The target is an HPt (histidine phosphotransfer) domain-containing protein from Glaciimonas sp. PCH181. Its binding site is a helical surface on which hydrophobic side chains lie among charged and small polar residues.

Target sequence: MGAKTMMENAEENTGPDAELALLIQALGRDYADKLPAKFAQMFAALQNVRDNLDNALKRKEAVSELFHLLHSLSGSAGSFGFNTLGAQARQLEHKMTATMAADVWSESALTELRVGLSELEAHLPVMTIANPQQQDA

Starting design, a 63-residue minibinder: PDPDRLRRRLVRLLRLLARLFRANGRSAFDPDGPYGRYYRLLRRLIEDFGDDDLKRWFREEFR

Structure prediction before any mutation:
Amino acid sequence: MGAKTMMENAEENTGPDAELALLIQALGRDYADKLPAKFAQMFAALQNVRDNLDNALKRKEAVSELFHLLHSLSGSAGSFGFNTLGAQARQLEHKMTATMAADVWSESALTELRVGLSELEAHLPVMTIANPQQQDA
Amino acid sequence: PDPDRLRRRLVRLLRLLARLFRANGRSAFDPDGPYGRYYRLLRRLIEDFGDDDLKRWFREEFR
């Protein structure tokens, strides 16, 4: 049953659940392809926070942009099976929320966020390999 | 690169989930239902990458 079932599962995998799984995997690769640009945006937003410490409007705009990008990453990565990236994004999001509440953008706070973003970005090559079984199709 | 590939796949996901919504009803799309997490993903991706037309279509299909 096992080997024959695998050969015949190609037809059984034509239903809506199989179509959904294949589409999610394809969307995951599209999403991953956009992440380098998203990280560039996050680093630029963090730099804008640093460059505008004395301009509350521009600082808050940059903080809001960075938070939105982190929140979206935290919510979307896990849905595509990139669970480590998603969990680590959530951890960095929580750290950022605490800094936003304190509204104290010290050099150590900015450095912690930059290091955290760098560590998150280091997961991007691993994301390409995270779904090897879905690449058998 | 193909700048519209993500949009085309979002349209396919929207159509598939809309068909499943009509066939299975709202409860299958509750947070703990079999399609709830896919609905939330579609919503988030449309918020992040969708144009105004796609956002309007999403609201109409799942109202």
């Amino acid at each position: 049953m096992g080997a024959k079932t695998m050969m015949e599962n190609a037809e059984e995998n034509t239903g809506p659940d199989a179509e959904l799984a294949l589409l999610i995997q394809a969307l995951g690769r599209d999403y991953a392809d956009k992440l380098p640009a998203k990280f560039a945006q996050m680093f630029a937003a963090l730099q804008n926070v640093r460059d505008n410490l004395d301009n509350a409007l521009k600082r808050k705009e940059a903080v809001s942009e960075l938070f939105h990008l982190l929140h979206s990453l935290s919510g979307s990565a896990g849905s595509f099976g990139f669970n480590t990236l998603g969990a680590q994004a959530r951890q960095l999001e929580h750290k950022m929320t605490a800094t936003m509440a304190a509204d104290v953008w010290s050099e150590s706070a900015l450095t912690e966020l930059r290091v955290g973003l760098s560590e998150l970005e280091a997961h991007l090559p691993v994301m390409t390999i995270a779904n090897p079984q879905q690449q058998d199709a | 690169p193909d700048p519209d590939r993500l949009r085309r796949r979002l349209v396919r996901l929207l159509r598939l989930l809309a068909r499943l919504f009509r066939a299975n009803g709202r409860s299958a799309f509750d947070p703990d239902g079999p399609y709830g997490r896919y609905y939330r993903l579609l919503r988030r991706l449309i918020e992040d990458f969708g144009d105004d037309d796609l956002k309007r279509w999403f609201r109409e299909e799942f109202r």

The hydrophobic part of the target site includes Leu20, Leu23, Ile24, Leu27, Tyr31 and Phe80. Binder helix 1 runs along the target from Pro16 to Lys34, forming salt bridges with Glu19 and Asp30. Binder helix 2 shares the hydrophobic surface and reaches a second target segment containing Ser72, Gly75, Ser76 and Ser79.

All structures and effects on binding described here come from computation, and none has been measured. Each mutant is compared with the parent sequence, meaning the best design up to that point.

## Mutant 1: E60R

With E60R, predicted binding is essentially unchanged. Position 60 lies in binder helix 3, where neither glutamate nor arginine makes a lasting contact with the target. The charge reversal probably occurs too far from the site to matter, and the parent sequence is retained.

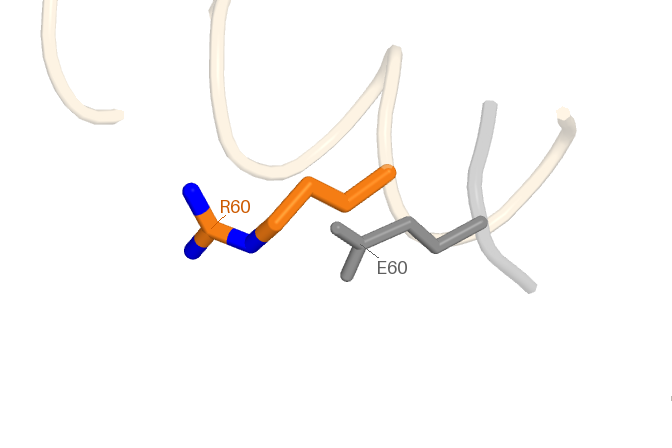
The E60R swap, with the old side chain gray and the new one orange; target residues, blue in close-ups, are too distant to appear here. These views use one predicted model apiece and draw its polar contacts as dashes; a bond that most other predictions lack is treated as absent in the text.

## Mutant 2: R9F

The helix 1 swap R9F greatly reduces predicted binding and is discarded. Binder Arg9 lies against target Leu23, Ala26, Leu27 and Asp30, forming a salt bridge with the last. Phenylalanine loses both that bridge and the Leu23 contact. Arginine appears to suit this boundary between nonpolar and acidic surface because it combines a long hydrocarbon stem with a positive tip.

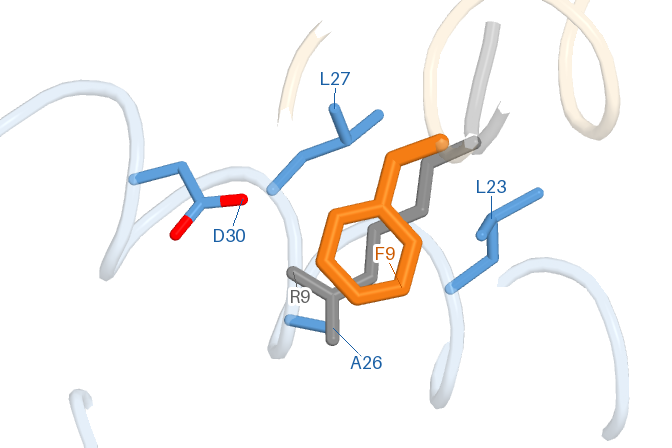
R9F beside target Leu23, Ala26, Leu27 and Asp30.

## Mutant 3: D48Q

D48Q ranks worse than the parent sequence and is not kept. In binder helix 2, Asp48 forms a hydrogen bond with target Ser72. Glutamine preserves that bond, rests against the same serine and adds a hydrogen bond to target Ser76. These gains apparently fail to offset the lost charge or the longer, more flexible side chain.

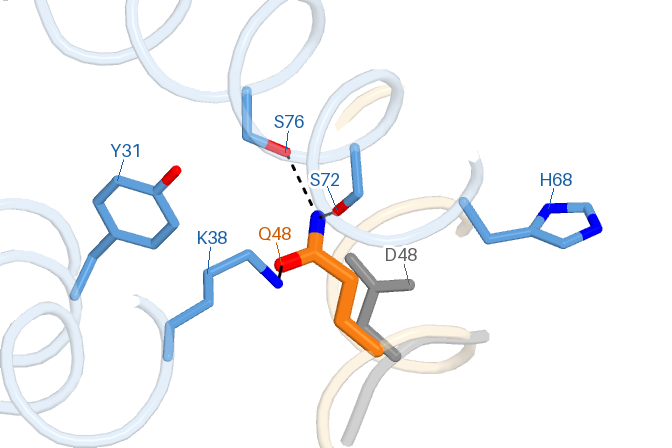
D48Q among target Tyr31, Lys38, His68, Ser72 and Ser76.

## Mutant 4: L13A

L13A leaves predicted binding about the same and is not adopted. Leu13 of binder helix 1 touches target Leu23, Ile24 and Leu27, whereas alanine reaches only Leu23. Among other shifts, binder Leu42 and Leu45 pick up Ile24 and Leu27, respectively, and binder Arg12 pairs with target Glu19. This may compensate for the smaller side chain.

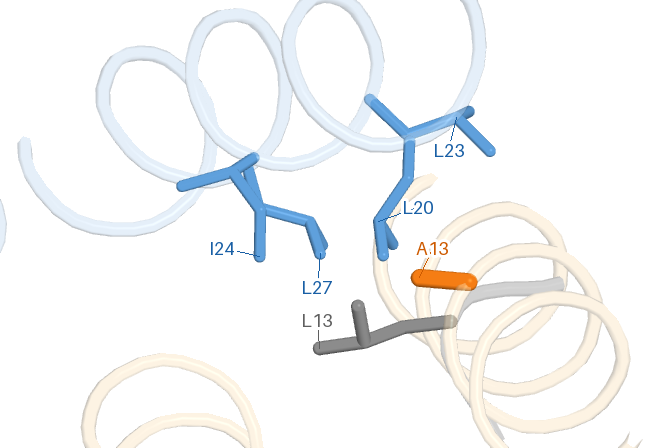
L13A with target Leu20, Leu23, Ile24 and Leu27.

## Mutant 5: L41F

The modelled interface deteriorates with L41F, so leucine stays. From binder helix 2, Leu41 meets target Ile24, Ser79 and Phe80. Phenylalanine keeps these neighbours and also reaches Leu27, so lost contacts do not explain the result. A rigid, flat ring may fit this space less comfortably than a branched aliphatic chain.

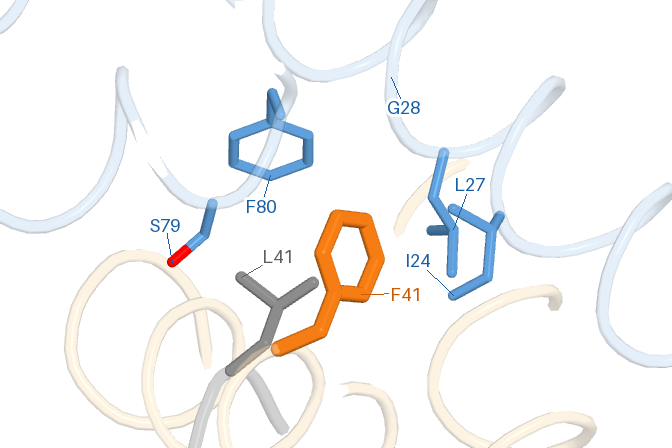
L41F near target Ile24, Leu27, Ser79 and Phe80.

## Mutant 6: D48N

D48N is predicted to destabilize the complex and is set aside. The hydrogen bond from binder Asp48 to target Ser72 disappears, and asparagine only grazes target Ser76. Because the amide is nearly the size of the carboxylate it replaces, the result suggests that aspartate's charge or hydrogen-bonding pattern matters here.

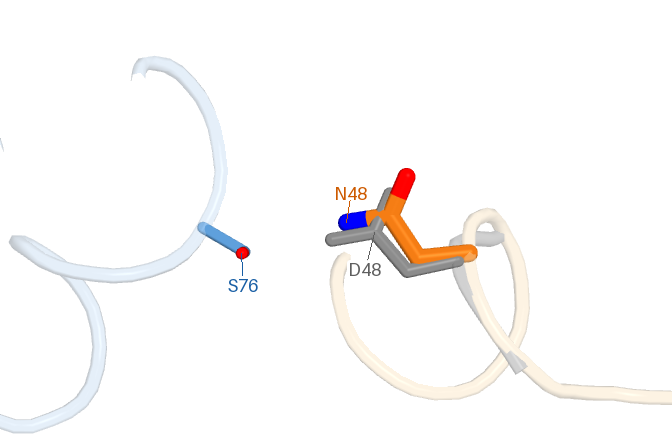
D48N near target Ser76, with the old binder superimposed on the new pose.

## Mutant 7: R5H

The R5H mutant ranks about level with the parent sequence, which is retained. Early in binder helix 1, Arg5 rests against target Asp30, while the shorter histidine makes only marginal contact with it. This interaction at the rim of the site seems to contribute little.

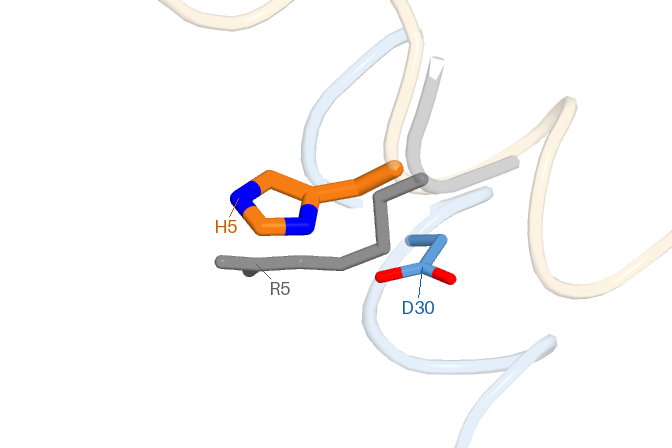
R5H beside target Asp30.

## Mutant 8: Y38D

Y38D has no appreciable effect on predicted binding and is not carried forward. In binder helix 2, aspartate still touches target Leu20 and Ile24 as tyrosine does, although binder Leu13 loses contact with Ile24. A carboxylate is ordinarily a poor partner for hydrophobic residues, so its tolerance suggests a position partly open to solvent.

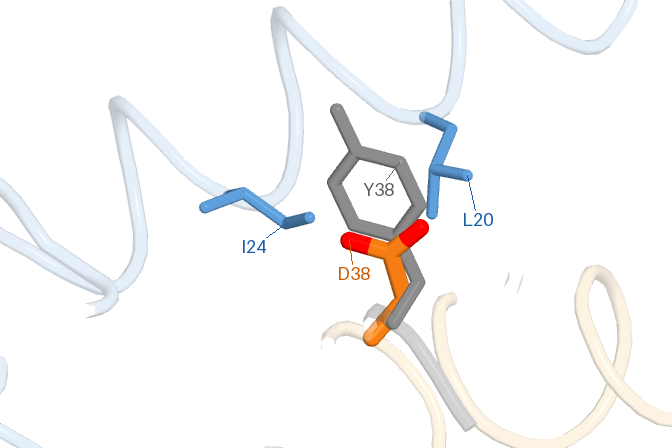
Y38D with target Leu20 and Ile24.

## Mutant 9: L41W

The L41W mutant is expected to be a much weaker binder and is discarded. Tryptophan retains leucine's contacts with target Ile24, Ser79 and Phe80 and adds Leu27, just as phenylalanine does. The greater penalty for the larger ring is consistent with limited room around binder position 41.

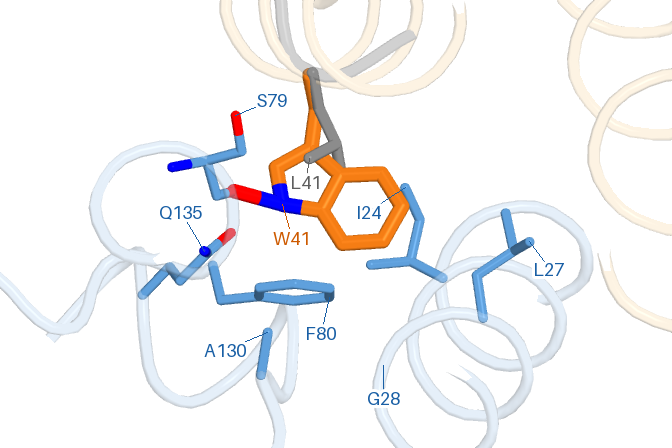
L41W among target Ile24, Leu27, Gly28, Ser79 and Phe80, with the old binder superimposed on the new pose.

## Mutant 10: L41H

Predicted binding is reduced by L41H, and the parent sequence stands. Histidine touches target Ile24 and Ser79 and forms a hydrogen bond to the Ser79 backbone, but loses leucine's contact with Phe80. The polar bond apparently does not repay the lost hydrophobic packing. Together, the three ring substitutions suggest a preference for leucine's shape and nonpolar character.

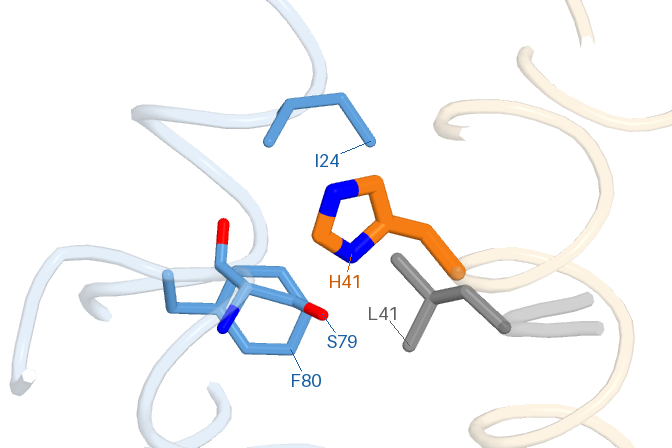
L41H beside target Ile24, Ser79 and Phe80.

## Mutant 11: N24Q

Predicted binding is improved by N24Q, and this mutant becomes the parent sequence. Neither amide at this helix 1 position contacts the target consistently. Elsewhere, binder Leu41 gains target Ser76, binder Leu45 gains target Tyr31, and binder Asp48 forms a hydrogen bond to target His68, while binder Arg5 loses its packing against target Asp30. The effect is presumably indirect, perhaps a small adjustment of the helices.

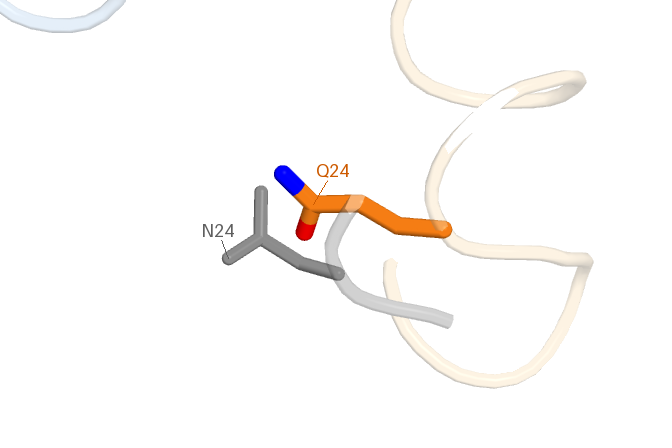
N24Q, with no target residue near enough to be shown.

## Mutant 12: L6T

L6T ranks worse than the new parent sequence and is dropped. Leu6 of binder helix 1 lies against target Asp30 and Lys34. Threonine keeps the Lys34 contact but trades packing against Asp30 for a hydrogen bond. Among other changes, the salt bridge from binder Arg19 to target Glu19 disappears, as do the newly gained contacts of binder Leu41 and Leu45. Leucine's bulk may help seat the whole binder.

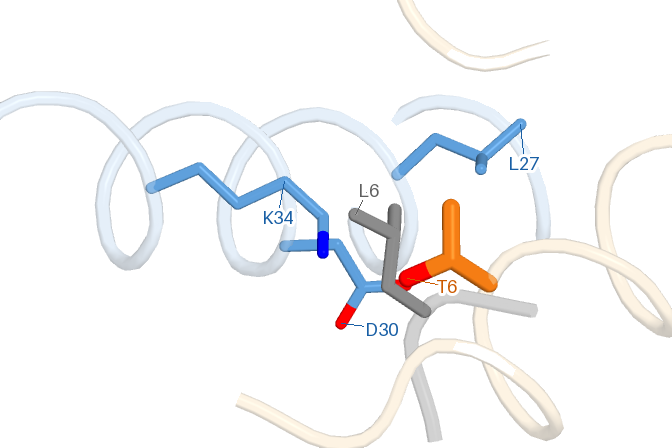
L6T with target Leu27, Asp30 and Lys34.

## Mutant 13: R44F

The modelled interface improves with R44F, which joins N24Q in the parent sequence. Arg44 of binder helix 2 touches target Gly75 and forms a hydrogen bond with Ser76. Phenylalanine gives up that bond but covers target His71, Ser72, Gly75 and Ser76. Glycine and serine leave a shallow patch on a helix, which probably lets a flat ring lie close to the backbone.

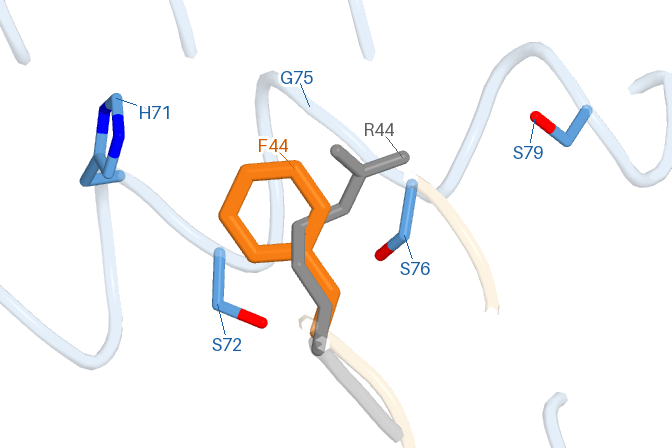
R44F against target His71, Ser72, Gly75, Ser76 and Ser79.

## Mutant 14: D48E

D48E is predicted to destabilize the complex severely and is rejected. In the current parent sequence, binder Asp48 forms a salt bridge with target Lys38 and a hydrogen bond with Ser72. Glutamate keeps only the bridge. Although some contacts form elsewhere, binder Phe44 leaves target His71 and Gly75 and meets Tyr31, which binder Leu45 loses. Charge alone therefore seems insufficient, and the extra methylene group may disturb neighbouring packing.

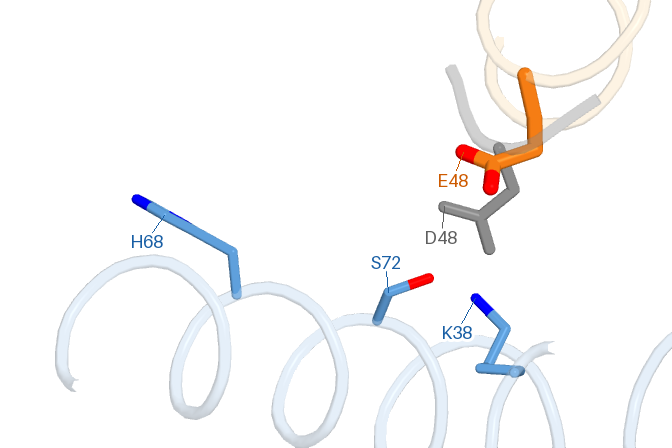
D48E near target Lys38, His68 and Ser72.

## Mutant 15: Y38F

With Y38F, predicted binding is effectively unchanged, and tyrosine stays. Either ring contacts target Leu20 and Ile24, and in the mutant binder Leu17 also touches Leu20. Taken with Y38D, this suggests that neither the hydroxyl group nor the ring is essential at binder position 38.

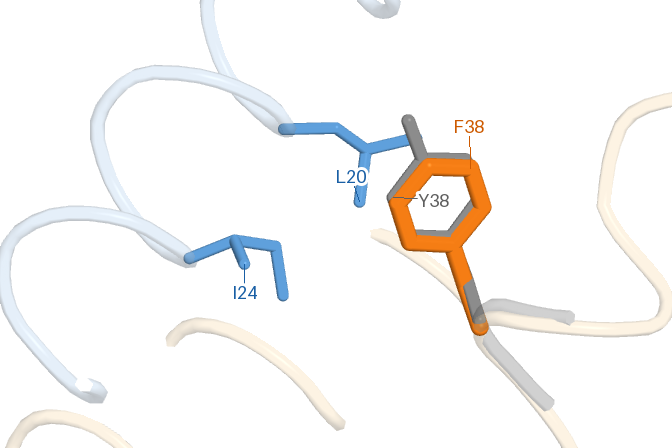
Y38F beside target Leu20 and Ile24.

## Mutant 16: L10F

The L10F mutant ranks far worse and is discarded. Leu10 of binder helix 1 contacts target Leu27, but the mutant cannot be placed reliably on the target, so its contacts offer no explanation. The ring might crowd the interface or disrupt packing between the binder's own helices.

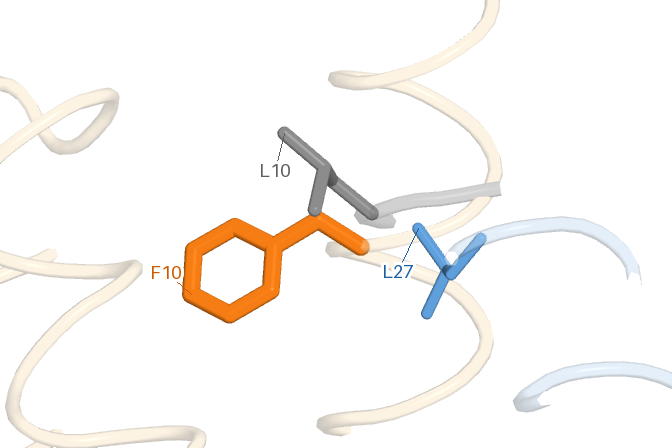
L10F with target Leu27.

## Mutant 17: P3T

P3T is roughly neutral for predicted binding and is not adopted. At the start of binder helix 1, Pro3 has no persistent target contact, whereas threonine forms a hydrogen bond with target Lys34. Such a peripheral bond probably gains little because it competes with water.

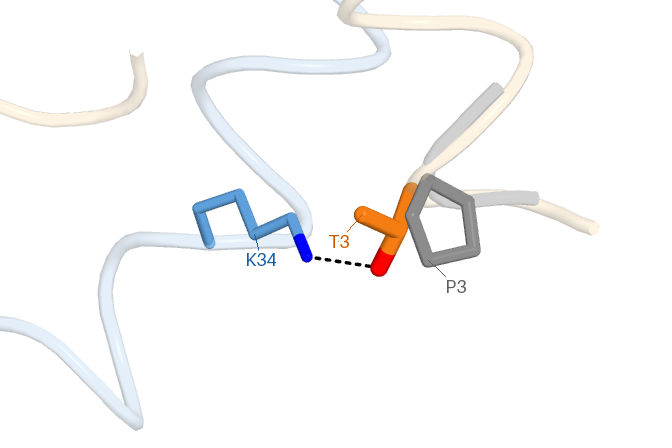
P3T near target Lys34.

## The final design

The best design is N24Q+R44F. It ranks far better than the starting design, and its interface is predicted with confidence.

Final sequence: PDPDRLRRRLVRLLRLLARLFRAQGRSAFDPDGPYGRYYRLLRFLIEDFGDDDLKRWFREEFR

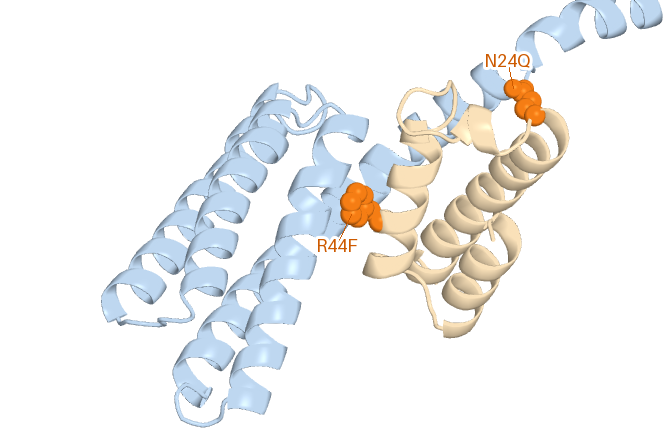
The final complex, with the target pale blue, the binder pale orange and the side chains changed by N24Q+R44F shown as orange spheres.

The predictions favor a binder that covers the target's hydrophobic surface with leucines and meets the bordering charges with side chains of suitable length. On binder helix 1, position 9 is best served by arginine, which crosses target Leu23 and Leu27 and pairs with Asp30. Leucine is preferred to threonine at position 6, against target Asp30 and Lys34, and to phenylalanine at position 10, against target Leu27. Glutamine is favored at position 24, apparently through an indirect effect.

On binder helix 2, the predictions favor leucine at position 41 beside target Ser79 and Phe80, phenylalanine at position 44 over the patch around target Gly75, and aspartate's short carboxylate at position 48 between target Lys38 and Ser72. Binder Leu45 and Phe49 also cover target Tyr31, although no swap tests them. Binder positions 3, 5, 13, 38 and 60 tolerate the swaps tried, without predicted benefit. The changes to avoid are rings at positions 10 and 41, loss of the arginine at 9, a small polar residue at 6, and lengthening or neutralizing the aspartate at 48.